Sequence changes in a 67-residue minibinder modelled against a DUF615 domain-containing protein

The target is a DUF615 domain-containing protein from Chromatiales, possibly one domain of a longer chain.

Target sequence: MSDRDDAPSKTRRKRDAEALQALGEELAELPPEALDALALPERLRQAIDELAAIGSHEAQRRHRQFIGRLMRDVDPAPLQAFIDARKRPTREAARLFRITEAWRDLLCERGEPALRAFLAAYPEADATALETELADARAGRSGAARRLFRTLRSSIDHAAAENGAPGPPTLLE

Starting binder sequence: DEDEGAKKFFKPIIKFFIENNFISFDAIYEVGDAILNDKLFDIFEEVFLEIIDEAVEKEEKEEEEER

The predicted pose of the binder on its target:
Amino acid sequence: MSDRDDAPSKTRRKRDAEALQALGEELAELPPEALDALALPERLRQAIDELAAIGSHEAQRRHRQFIGRLMRDVDPAPLQAFIDARKRPTREAARLFRITEAWRDLLCERGEPALRAFLAAYPEADATALETELADARAGRSGAARRLFRTLRSSIDHAAAENGAPGPPTLLE
Amino acid sequence: DEDEGAKKFFKPIIKFFIENNFISFDAIYEVGDAILNDKLFDIFEEVFLEIIDEAVEKEEKEEEEER
Repeated sequence: MSDRDDAPSKTRRKRDAEALQALGEELAELPPEALDALALPERLRQAIDELAAIGSHEAQRRHRQFIGRLMRDVDPAPLQAFIDARKRPTREAARLFRITEAWRDLLCERGEPALRAFLAAYPEADATALETELADARAGRSGAARRLFRTLRSSIDHAAAENGAPGPPTLLE
Repeated sequence: DEDEGAKKFFKPIIKFFIENNFISFDAIYEVGDAILNDKLFDIFEEVFLEIIDEAVEKEEKEEEEER
């Protein structure tokens, strides 16, 4: 990897400034408790706190630009990591819930062929429990779809921690 | 119509906890699973899944260069 000393182009400096602006805007939307966890410079923290007292949308927009300029004096890396960490659980959680729902719907619709596909994708899953719970769900027993979801989610969570959590196939054998 | 009343009840509560990042999606789901009967849980789950999709969509829009 090259350690060149060439100065960034004007286009790159503009992109960097826009990224700092966006980061400053993300910080400004955090609740006070989250901001307390960051070691923000006093001027930056005060500017963020003052934003809440500004009622005009236009004045707020100008104040956010001011916050963005203050961002030039801070190391953005740990601040960006904090913001990203708060967003990652949302996307992963949503993905896992949707994948689990998709498998449950396919299992209830197609029965044994879908169960075979699930067990091929999740070989550590408890096949006996799934067979029983799927039969109950397909029979329309109260709470069965809920129990099936829970068992599927446990298997999918385990796989997500190890190898990944594939969704159901488009076509069954 | 009773389903619509339940949705109107669940929606603001779930949004409040998600938007303020007070507890995780898993914790919200587990509380609903623990306290709701099967009928109400089905309605809760539907609303919950819609709201987490909206939350991801909002984050994706914020990350687009259309800003």

All structures and binding effects described here are computed, not measured, and any of them may be mistaken.

The first mutant carries Asp33Lys, in helix 2 of the binder. In the starting design, Asp33 forms salt bridges with the target's Arg146 and Arg150, and its backbone hydrogen-bonds to Arg146. The predicted effect is negative, so the starting design remains the running best. The model gives no dependable placement for Lys33, so its contacts cannot be read. A likely reason is charge: lysine brings a positive group to a site where the target already presents two arginines.

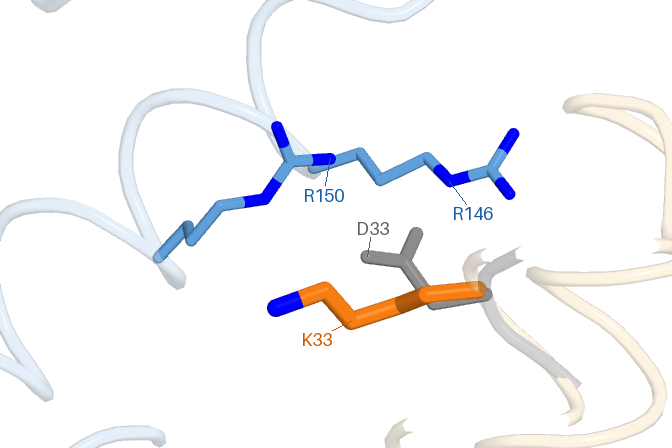
Asp33Lys, with the mutant laid onto the earlier design's pose and the target's Arg146 and Arg150 drawn; the old side chain is gray, the new one orange and the target's residues blue. These views use one predicted model apiece and draw its polar contacts as dashes; the discussion ignores those that don't recur across predictions.

The next mutant carries Glu45Phe, in helix 3. Glu45 makes a salt bridge with the target's Arg104. Predicted affinity is much higher with the mutation, and Glu45Phe is carried forward. Phe45 gives up the salt bridge and rests against the target's Phe149. Elsewhere, the binder's Asp26 gains a salt bridge with the target's Arg88, while Glu59 loses its own with Arg91. The gain probably reflects contact between two aromatic side chains, which appears to be worth more here than the lost charge pair.

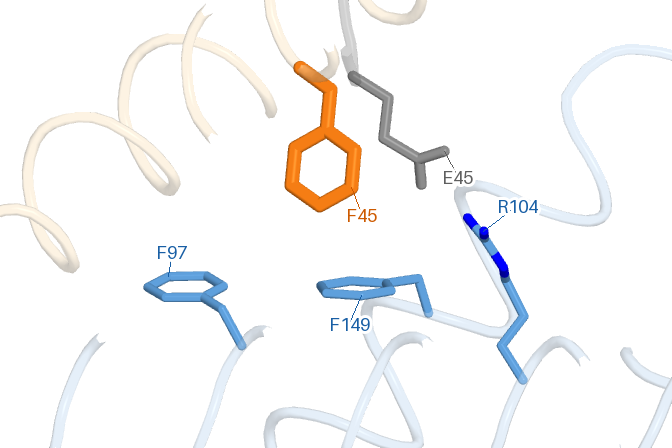
Glu45Phe, with the target's Phe97, Arg104 and Phe149 drawn.

Three helix 3 mutations come together next: Asp38Asn, Glu59Met and Glu66Arg. Asp38 sits against the target's Gly143 and pairs with Arg146; Glu59 hydrogen-bonds to Thr90 and lies against it; Glu66 has no steady partner. The mutant scores level with the running best, which is kept. Asn38 stays beside Gly143 and replaces the salt bridge with a hydrogen bond to Arg146. Met59 covers the target's Lys87, Thr90 and Arg91, and Arg66 reaches Gln80 and pairs with Asp84. These new contacts look favorable, yet they bring no predicted gain, and the contacts do not show why.

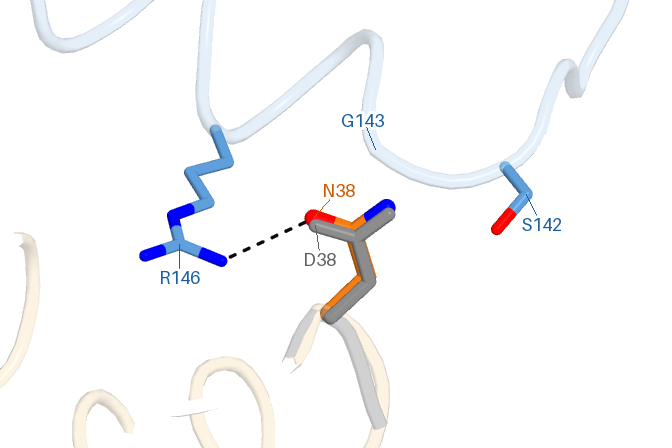
Asp38Asn, with the old binder laid onto the new pose and the target's Ser142, Gly143 and Arg146 drawn.

Another mutant combines Phe22Pro, in a loop, with Glu63Asp, near the end of helix 3. Phe22 has no steady contact with the target, and Glu63 forms a salt bridge with Arg91. Neither help nor harm is expected from the pair, and neither mutation is adopted. Pro22 also leaves the target untouched, and Asp63 keeps the bridge to Arg91. Both acids carry the same charge, which may be why the exchange at position 63 is tolerated.

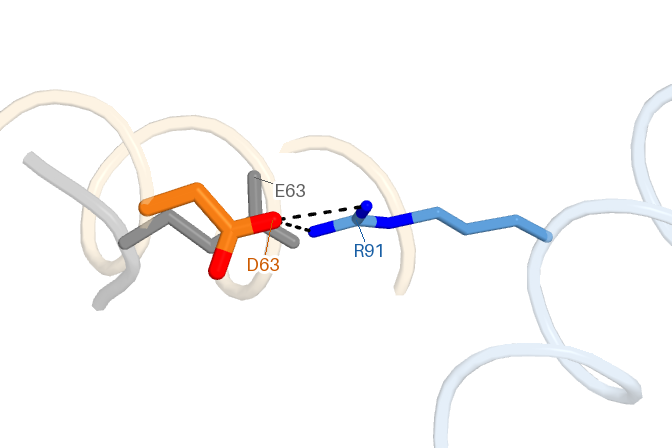
Glu63Asp, with the old binder laid onto the new pose and the target's Arg91 drawn.

Asp38Asn returns in a mutant with Leu49Phe and Ile52Met, all in helix 3. Asp38 has the contacts described above, Leu49 lightly meets the target's Phe97 and Glu101, and Ile52 lies against Ala93, Ala94 and Phe97. The predicted effect is strongly negative, and the running best is unchanged. No reliable arrangement emerges for the three new side chains. Since they change together, the loss cannot be assigned to one of them; added bulk at position 49 is one possible cause.

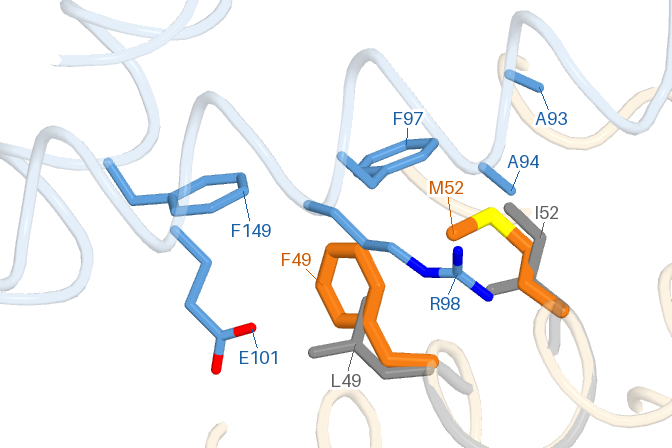
Ile52Met and Leu49Phe, with the mutant laid onto the earlier design's pose and the target's Ala93, Ala94, Phe97, Arg98, Glu101 and Phe149 drawn.

Asn37Pro is tested alone, in the loop between helices 2 and 3. Asn37 makes only slight contact with the target's Arg146. Predicted affinity is essentially unchanged, and the running best keeps Asn37. Pro37 has the same slight contact, and the binder's Phe25 additionally meets Ala93. With so little contact before or after, this side chain probably contributes little directly.

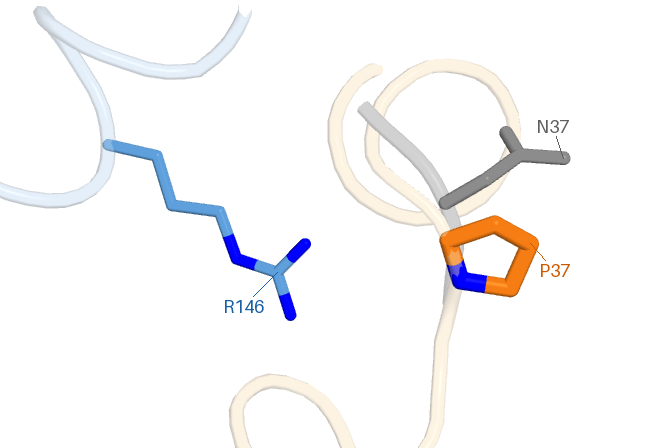
Asn37Pro, with the target's Arg146 drawn.

The following mutant joins Asp26Val, in helix 2, to Asp38Asn and Ile52Met, in helix 3. Asp26 bridges to the target's Arg88 and Arg153 but also lies near the like-charged Asp157. Asp38 and Ile52 have the same partners as before. Together the mutations are expected to help, and all three enter the running best. Val26 now touches the target's Phe97; Asn38 hydrogen-bonds to Ser142 and Arg146 and stays against Gly143; Met52 keeps Ala94 and Phe97. Glu59 loses its contacts with Thr90. Exchanging a charge for a small hydrophobic group beside Phe97 may contribute, but no mutant separates the three effects.

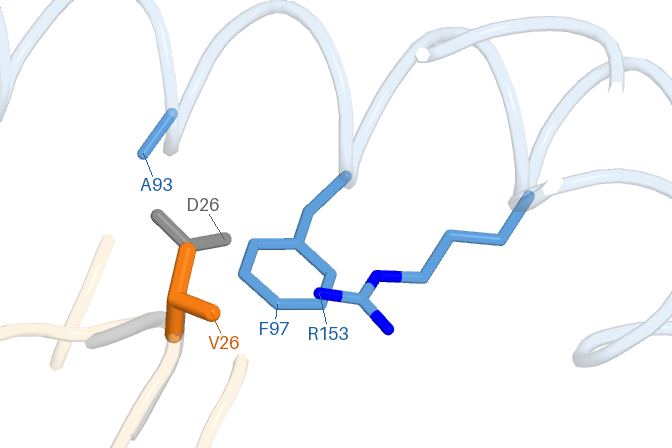
Asp26Val, with the old binder laid onto the new pose and the target's Ala93, Phe97 and Arg153 drawn.

Glu59Met and Glu66Arg are tried again, now on this newer background. Glu59 forms a salt bridge with the target's Arg91, while Glu66 sits near Glu26, a like charge. The mutant scores above the running best and replaces it. Met59 spreads over Lys87, Thr90 and Arg91. Arg66 pairs with Glu26 and Asp84 and hydrogen-bonds to Gln80, although Lys87 is a like-charged neighbor. Turning a repulsion into attraction at position 66 is a plausible part of the gain, shared to an unknown degree with Met59. Val26 loses its contact with Phe97 in this model.

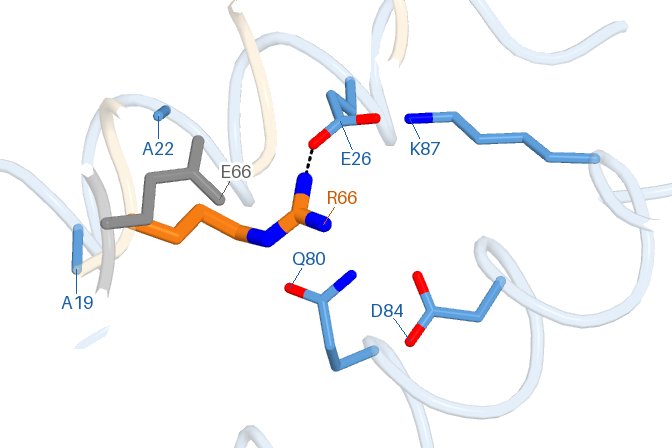
Glu66Arg, with the target's Ala19, Ala22, Glu26, Gln80, Asp84 and Lys87 drawn.

Two helix 2 mutations follow, Phe25His and Gly32Met. Phe25 lies on the target's Thr90, and Gly32 only grazes Arg146. Predicted affinity is much lower, and both original residues stay. Neither new side chain receives a trustworthy position. Histidine is more polar than phenylalanine and methionine far larger than glycine, so either could be at fault; the pair leaves this open.

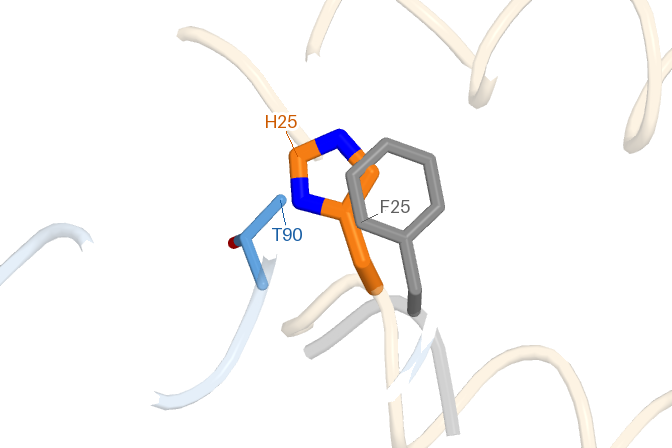
Phe25His, with the mutant laid onto the earlier design's pose and the target's Thr90 drawn.

The next mutant changes three adopted positions in helix 3: Asn38Asp, Met59Glu and Arg66Asn. Asn38 lies on Gly143 and hydrogen-bonds to Arg146, Met59 covers Lys87, Thr90 and Arg91, and Arg66 holds Glu26, Gln80 and Asp84 of the target. The combination is expected to hurt badly, and the running best stands. Asp38 regains a salt bridge with Arg146, but Glu59 keeps only Thr90, Asn66 has no steady contact, and the binder shifts on the target. The salt bridge of the binder's Glu62 with Lys87 also disappears. Lost contact around positions 59 and 66 is the likelier explanation, though the mutations are not separated.

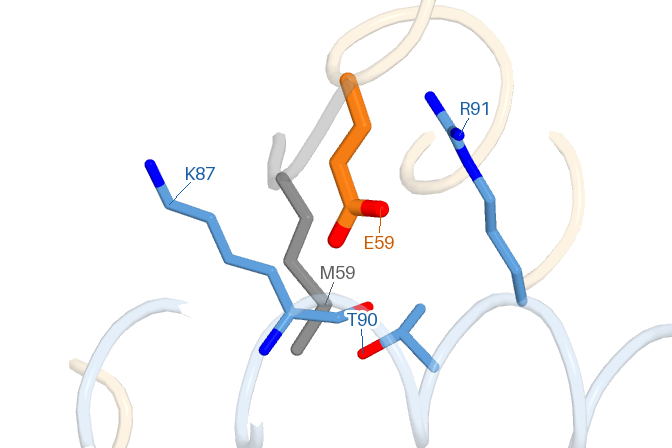
Met59Glu, with the target's Lys87, Thr90 and Arg91 drawn.

Leu49Phe is then examined alone. In the current running best, Leu49 lies on the target's Arg98. The mutant scores far below the running best, so leucine is retained. Phe49 moves its contact to Phe149, and the binder's Phe25 gains Phe97. An added aromatic contact therefore does not guarantee a predicted gain, and the listed contacts do not account for so large a loss.

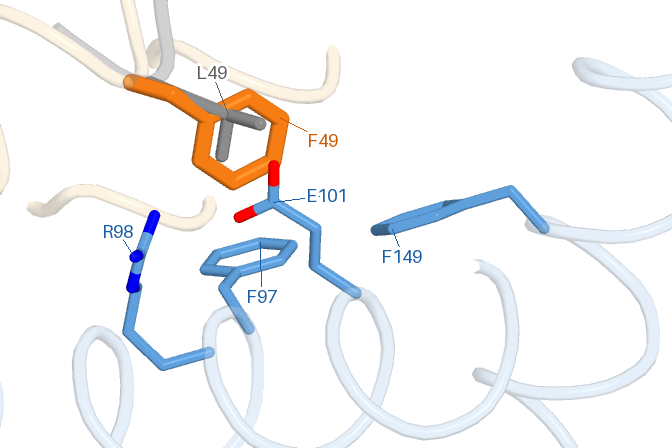
Leu49Phe alone, with the target's Phe97, Arg98, Glu101 and Phe149 drawn.

The same Leu49Phe is next paired with Ile23Ala, a loop mutation. Leu49 again starts on Arg98, and Ile23 has no steady contact with the target. This time the predicted effect is positive, and both mutations are carried forward. Ala23 still touches nothing on the target, but Phe49 now meets Phe97, Arg98, Glu101 and Phe149. Val26 regains Phe97, and Phe45 adds Arg104. Compared with Leu49Phe alone, the difference is Ile23Ala. The smaller side chain may ease the fit of the larger one, but the contacts do not show how.

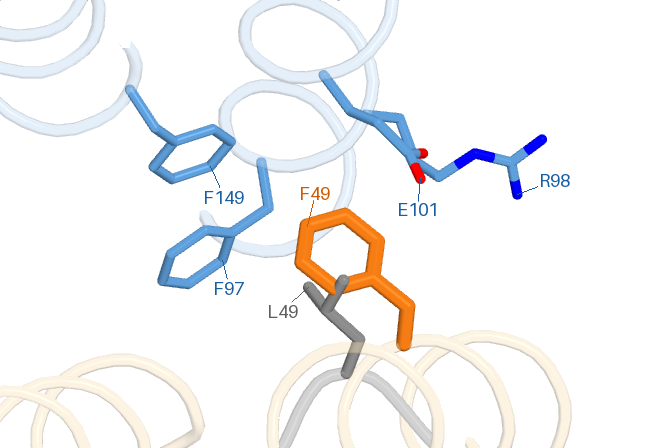
Leu49Phe in the mutant with Ile23Ala, with the target's Phe97, Arg98, Glu101 and Phe149 drawn.

Two neighboring loop residues change next, through Leu36His and Asn37Gln. The backbone of Leu36 hydrogen-bonds to the target's Arg146, and Asn37 touches that arginine slightly. A large drop in predicted affinity follows, and neither mutation is kept. The new residues cannot be placed with any assurance. Histidine is more polar than leucine, which may suit this loop poorly, but Asn37Gln cannot be excluded as a cause.

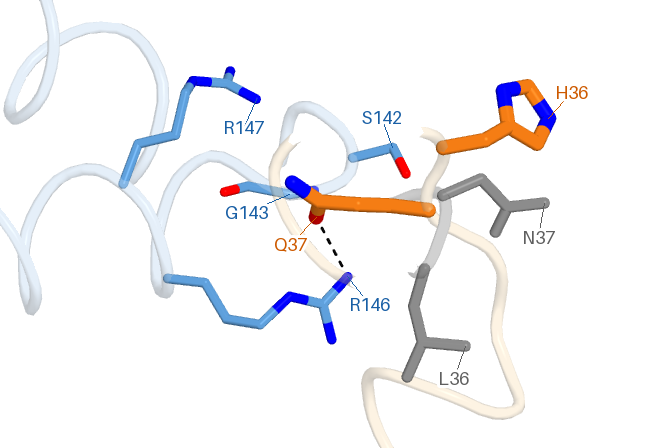
Asn37Gln and Leu36His, with the target's Ser142, Gly143, Arg146 and Arg147 drawn.

Tyr29Phe, in helix 2, is a single mutation. Tyr29 rests on the target's Phe97 and Phe149. The mutant scores about the same as the running best, which keeps tyrosine. Phe29 holds both partners and adds Arg153, while Phe49 loses Arg98. The aromatic ring probably matters more here than the hydroxyl that phenylalanine lacks.

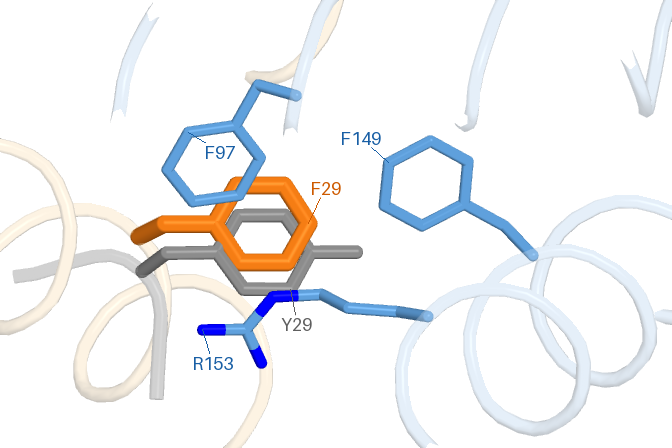
Tyr29Phe, with the target's Phe97, Phe149 and Arg153 drawn.

Glu30Lys, in helix 2, is combined with Phe48Asp and Arg66Leu, in helix 3. Glu30 forms a salt bridge with the target's Arg153, Phe48 lies on Phe97, and Arg66 pairs with Asp84 and rests on Gln80. The mutant is expected to hurt severely, and all three original residues remain. Its contacts are too uncertain to interpret. Lysine puts like charge near Arg153, aspartate puts charge beside Phe97, and leucine cannot pair with Asp84; each could contribute.

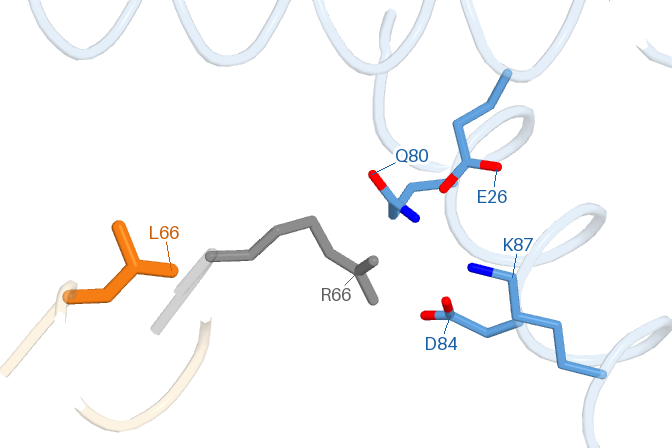
Arg66Leu, with the mutant laid onto the earlier design's pose and the target's Glu26, Gln80, Asp84 and Lys87 drawn.

Another triple mutant contains Phe25Leu, in helix 2, and Asp53Val and Glu60Gly, in helix 3. Phe25 touches the target's Thr90 and Ala94, Asp53 bridges to Arg98, and Glu60 merely brushes Arg91. No net change is predicted, and the running best is retained. Leu25 reaches Thr90, Ala93, Ala94 and Phe97; Val53 keeps contact with Arg98 without the salt bridge; Gly60 touches nothing steadily. Phe45 loses Arg104 and Phe49 loses Phe149. Leucine is still hydrophobic, which may help position 25 tolerate it, but opposing effects could be hidden in the total.

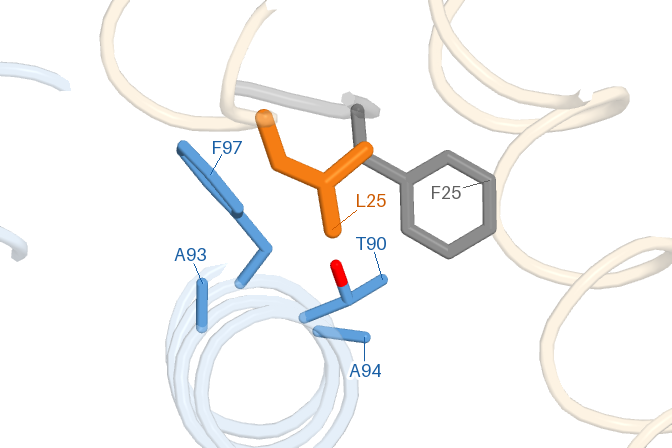
Phe25Leu, with the target's Thr90, Ala93, Ala94 and Phe97 drawn.

Asn37Ser and Phe48Tyr form the next mutant. Asn37 has its slight contact with Arg146, and Phe48 lies against the target's Phe97. The predicted effect is strongly negative, and neither is adopted. The model does not settle where the altered residues go. Tyrosine keeps the ring but adds a polar hydroxyl, which may be unwelcome beside Phe97; Asn37Ser could also play a part.

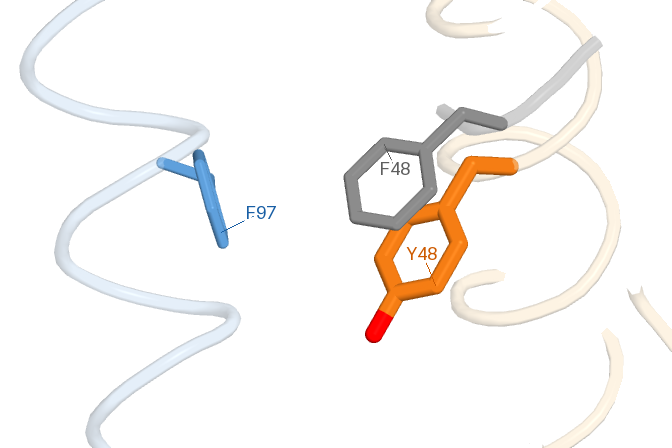
Phe48Tyr, with the mutant laid onto the earlier design's pose and the target's Phe97 drawn.

Asn37Pro and Glu63Asp return together with Ala55Phe, in helix 3. Asn37 barely contributes contact, Ala55 has no steady partner, and Glu63 pairs with the target's Arg91 while lying near the like-charged Asp84. Predicted affinity is higher, and all three mutations join the running best. Pro37 still makes slight contact with Arg146, Phe55 now covers Thr90, and Asp63 bridges to both Lys87 and Arg91, despite Glu26 and Asp84 nearby. Arg66 also reaches Ala22. The new hydrophobic contact from Phe55 is a reasonable explanation, but Ala55Phe is never tested alone.

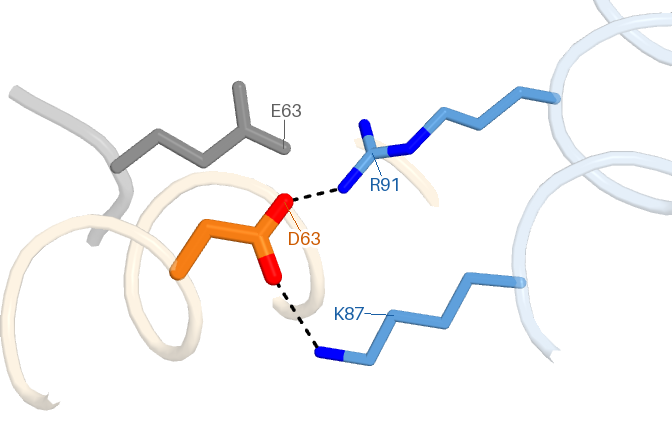
Glu63Asp, with the target's Lys87 and Arg91 drawn.

The last mutant has Gly32Lys and Asp33Gln, in helix 2, and Phe48Glu, in helix 3. Gly32 grazes Arg146; Asp33 bridges to Arg146 and Arg150, with a backbone hydrogen bond to the former; Phe48 lies on Phe97. The mutant scores far below the running best, which is left unchanged. No secure set of new contacts can be described. Loss of the negative charge at 33 and a new charge beside Phe97 are both plausible causes, and Gly32Lys adds a positive group near Arg146.

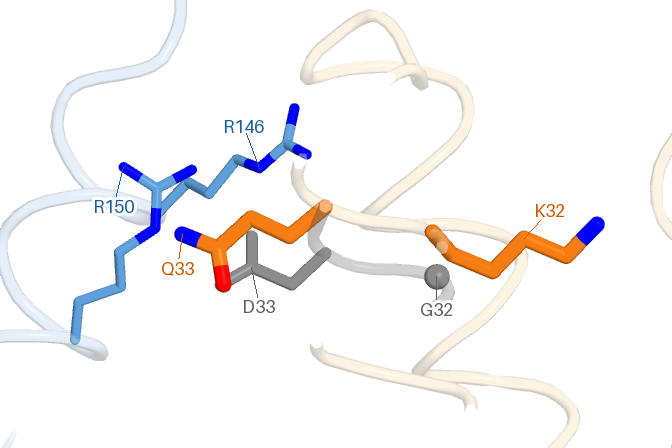
Asp33Gln and Gly32Lys, with the mutant laid onto the earlier design's pose and the target's Arg146 and Arg150 drawn.

The overall best is therefore the mutant that added Asn37Pro, Ala55Phe and Glu63Asp, and its predicted affinity is much higher than that of the starting design.

Final binder sequence: DEDEGAKKFFKPIIKFFIENNFASFVAIYEVGDAILPNKLFDIFFEVFFEIMDEFVEKMEKEDEERR

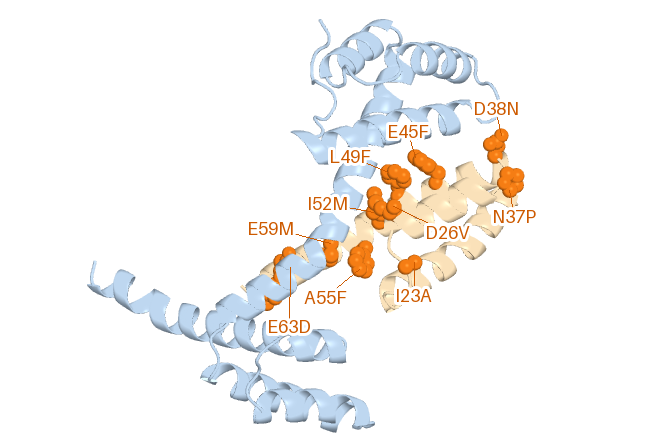
The whole final complex, with the target in pale blue, the binder in pale orange and the side chains that differ from the start as orange spheres.

For this target, the predictions favor a hydrophobic center bordered by matched charges. The center is the target's Phe97 and Phe149, met by the binder's Val26, Tyr29, Phe45, Phe48, Phe49 and Met52. Phenylalanine at 45 has the clearest support, because it is tested alone and brings a large predicted gain. Position 29 accepts tyrosine or phenylalanine. Phenylalanine at 48 looks worth keeping: aspartate, glutamate and tyrosine all appear in much weaker mutants, though always with other mutations. Phenylalanine at 49 is favored only alongside alanine at 23, so the two are best treated as a pair.

Next to this center, the target's Arg146 and Arg150 favor an acid at binder position 33; lysine alone is predicted to hurt, and glutamine appears in a failed combination. Asparagine at 38 serves Gly143 and Arg146 in the final design, but its advantage over aspartate is unproven. Position 37 tolerates proline.

Toward the end of helix 3, the predictions favor methionine at 59 over Lys87, Thr90 and Arg91, and arginine at 66 facing Glu26 and Asp84. These two were adopted together, and their benefit depends on the background. Either acid is workable at 63, facing Arg91. Phenylalanine at 55 and at 25 adds contact with Thr90, and leucine at 25 is tolerated in combination.

The main things to avoid are positive charge facing Arg146 and Arg150, and polar or charged replacements beside Phe97. Changes at Gly32 and Leu36 also call for caution, since they occur only in mutants predicted to be much weaker, though never alone. Finally, a larger aromatic side chain should be judged with its surroundings, as position 49 shows.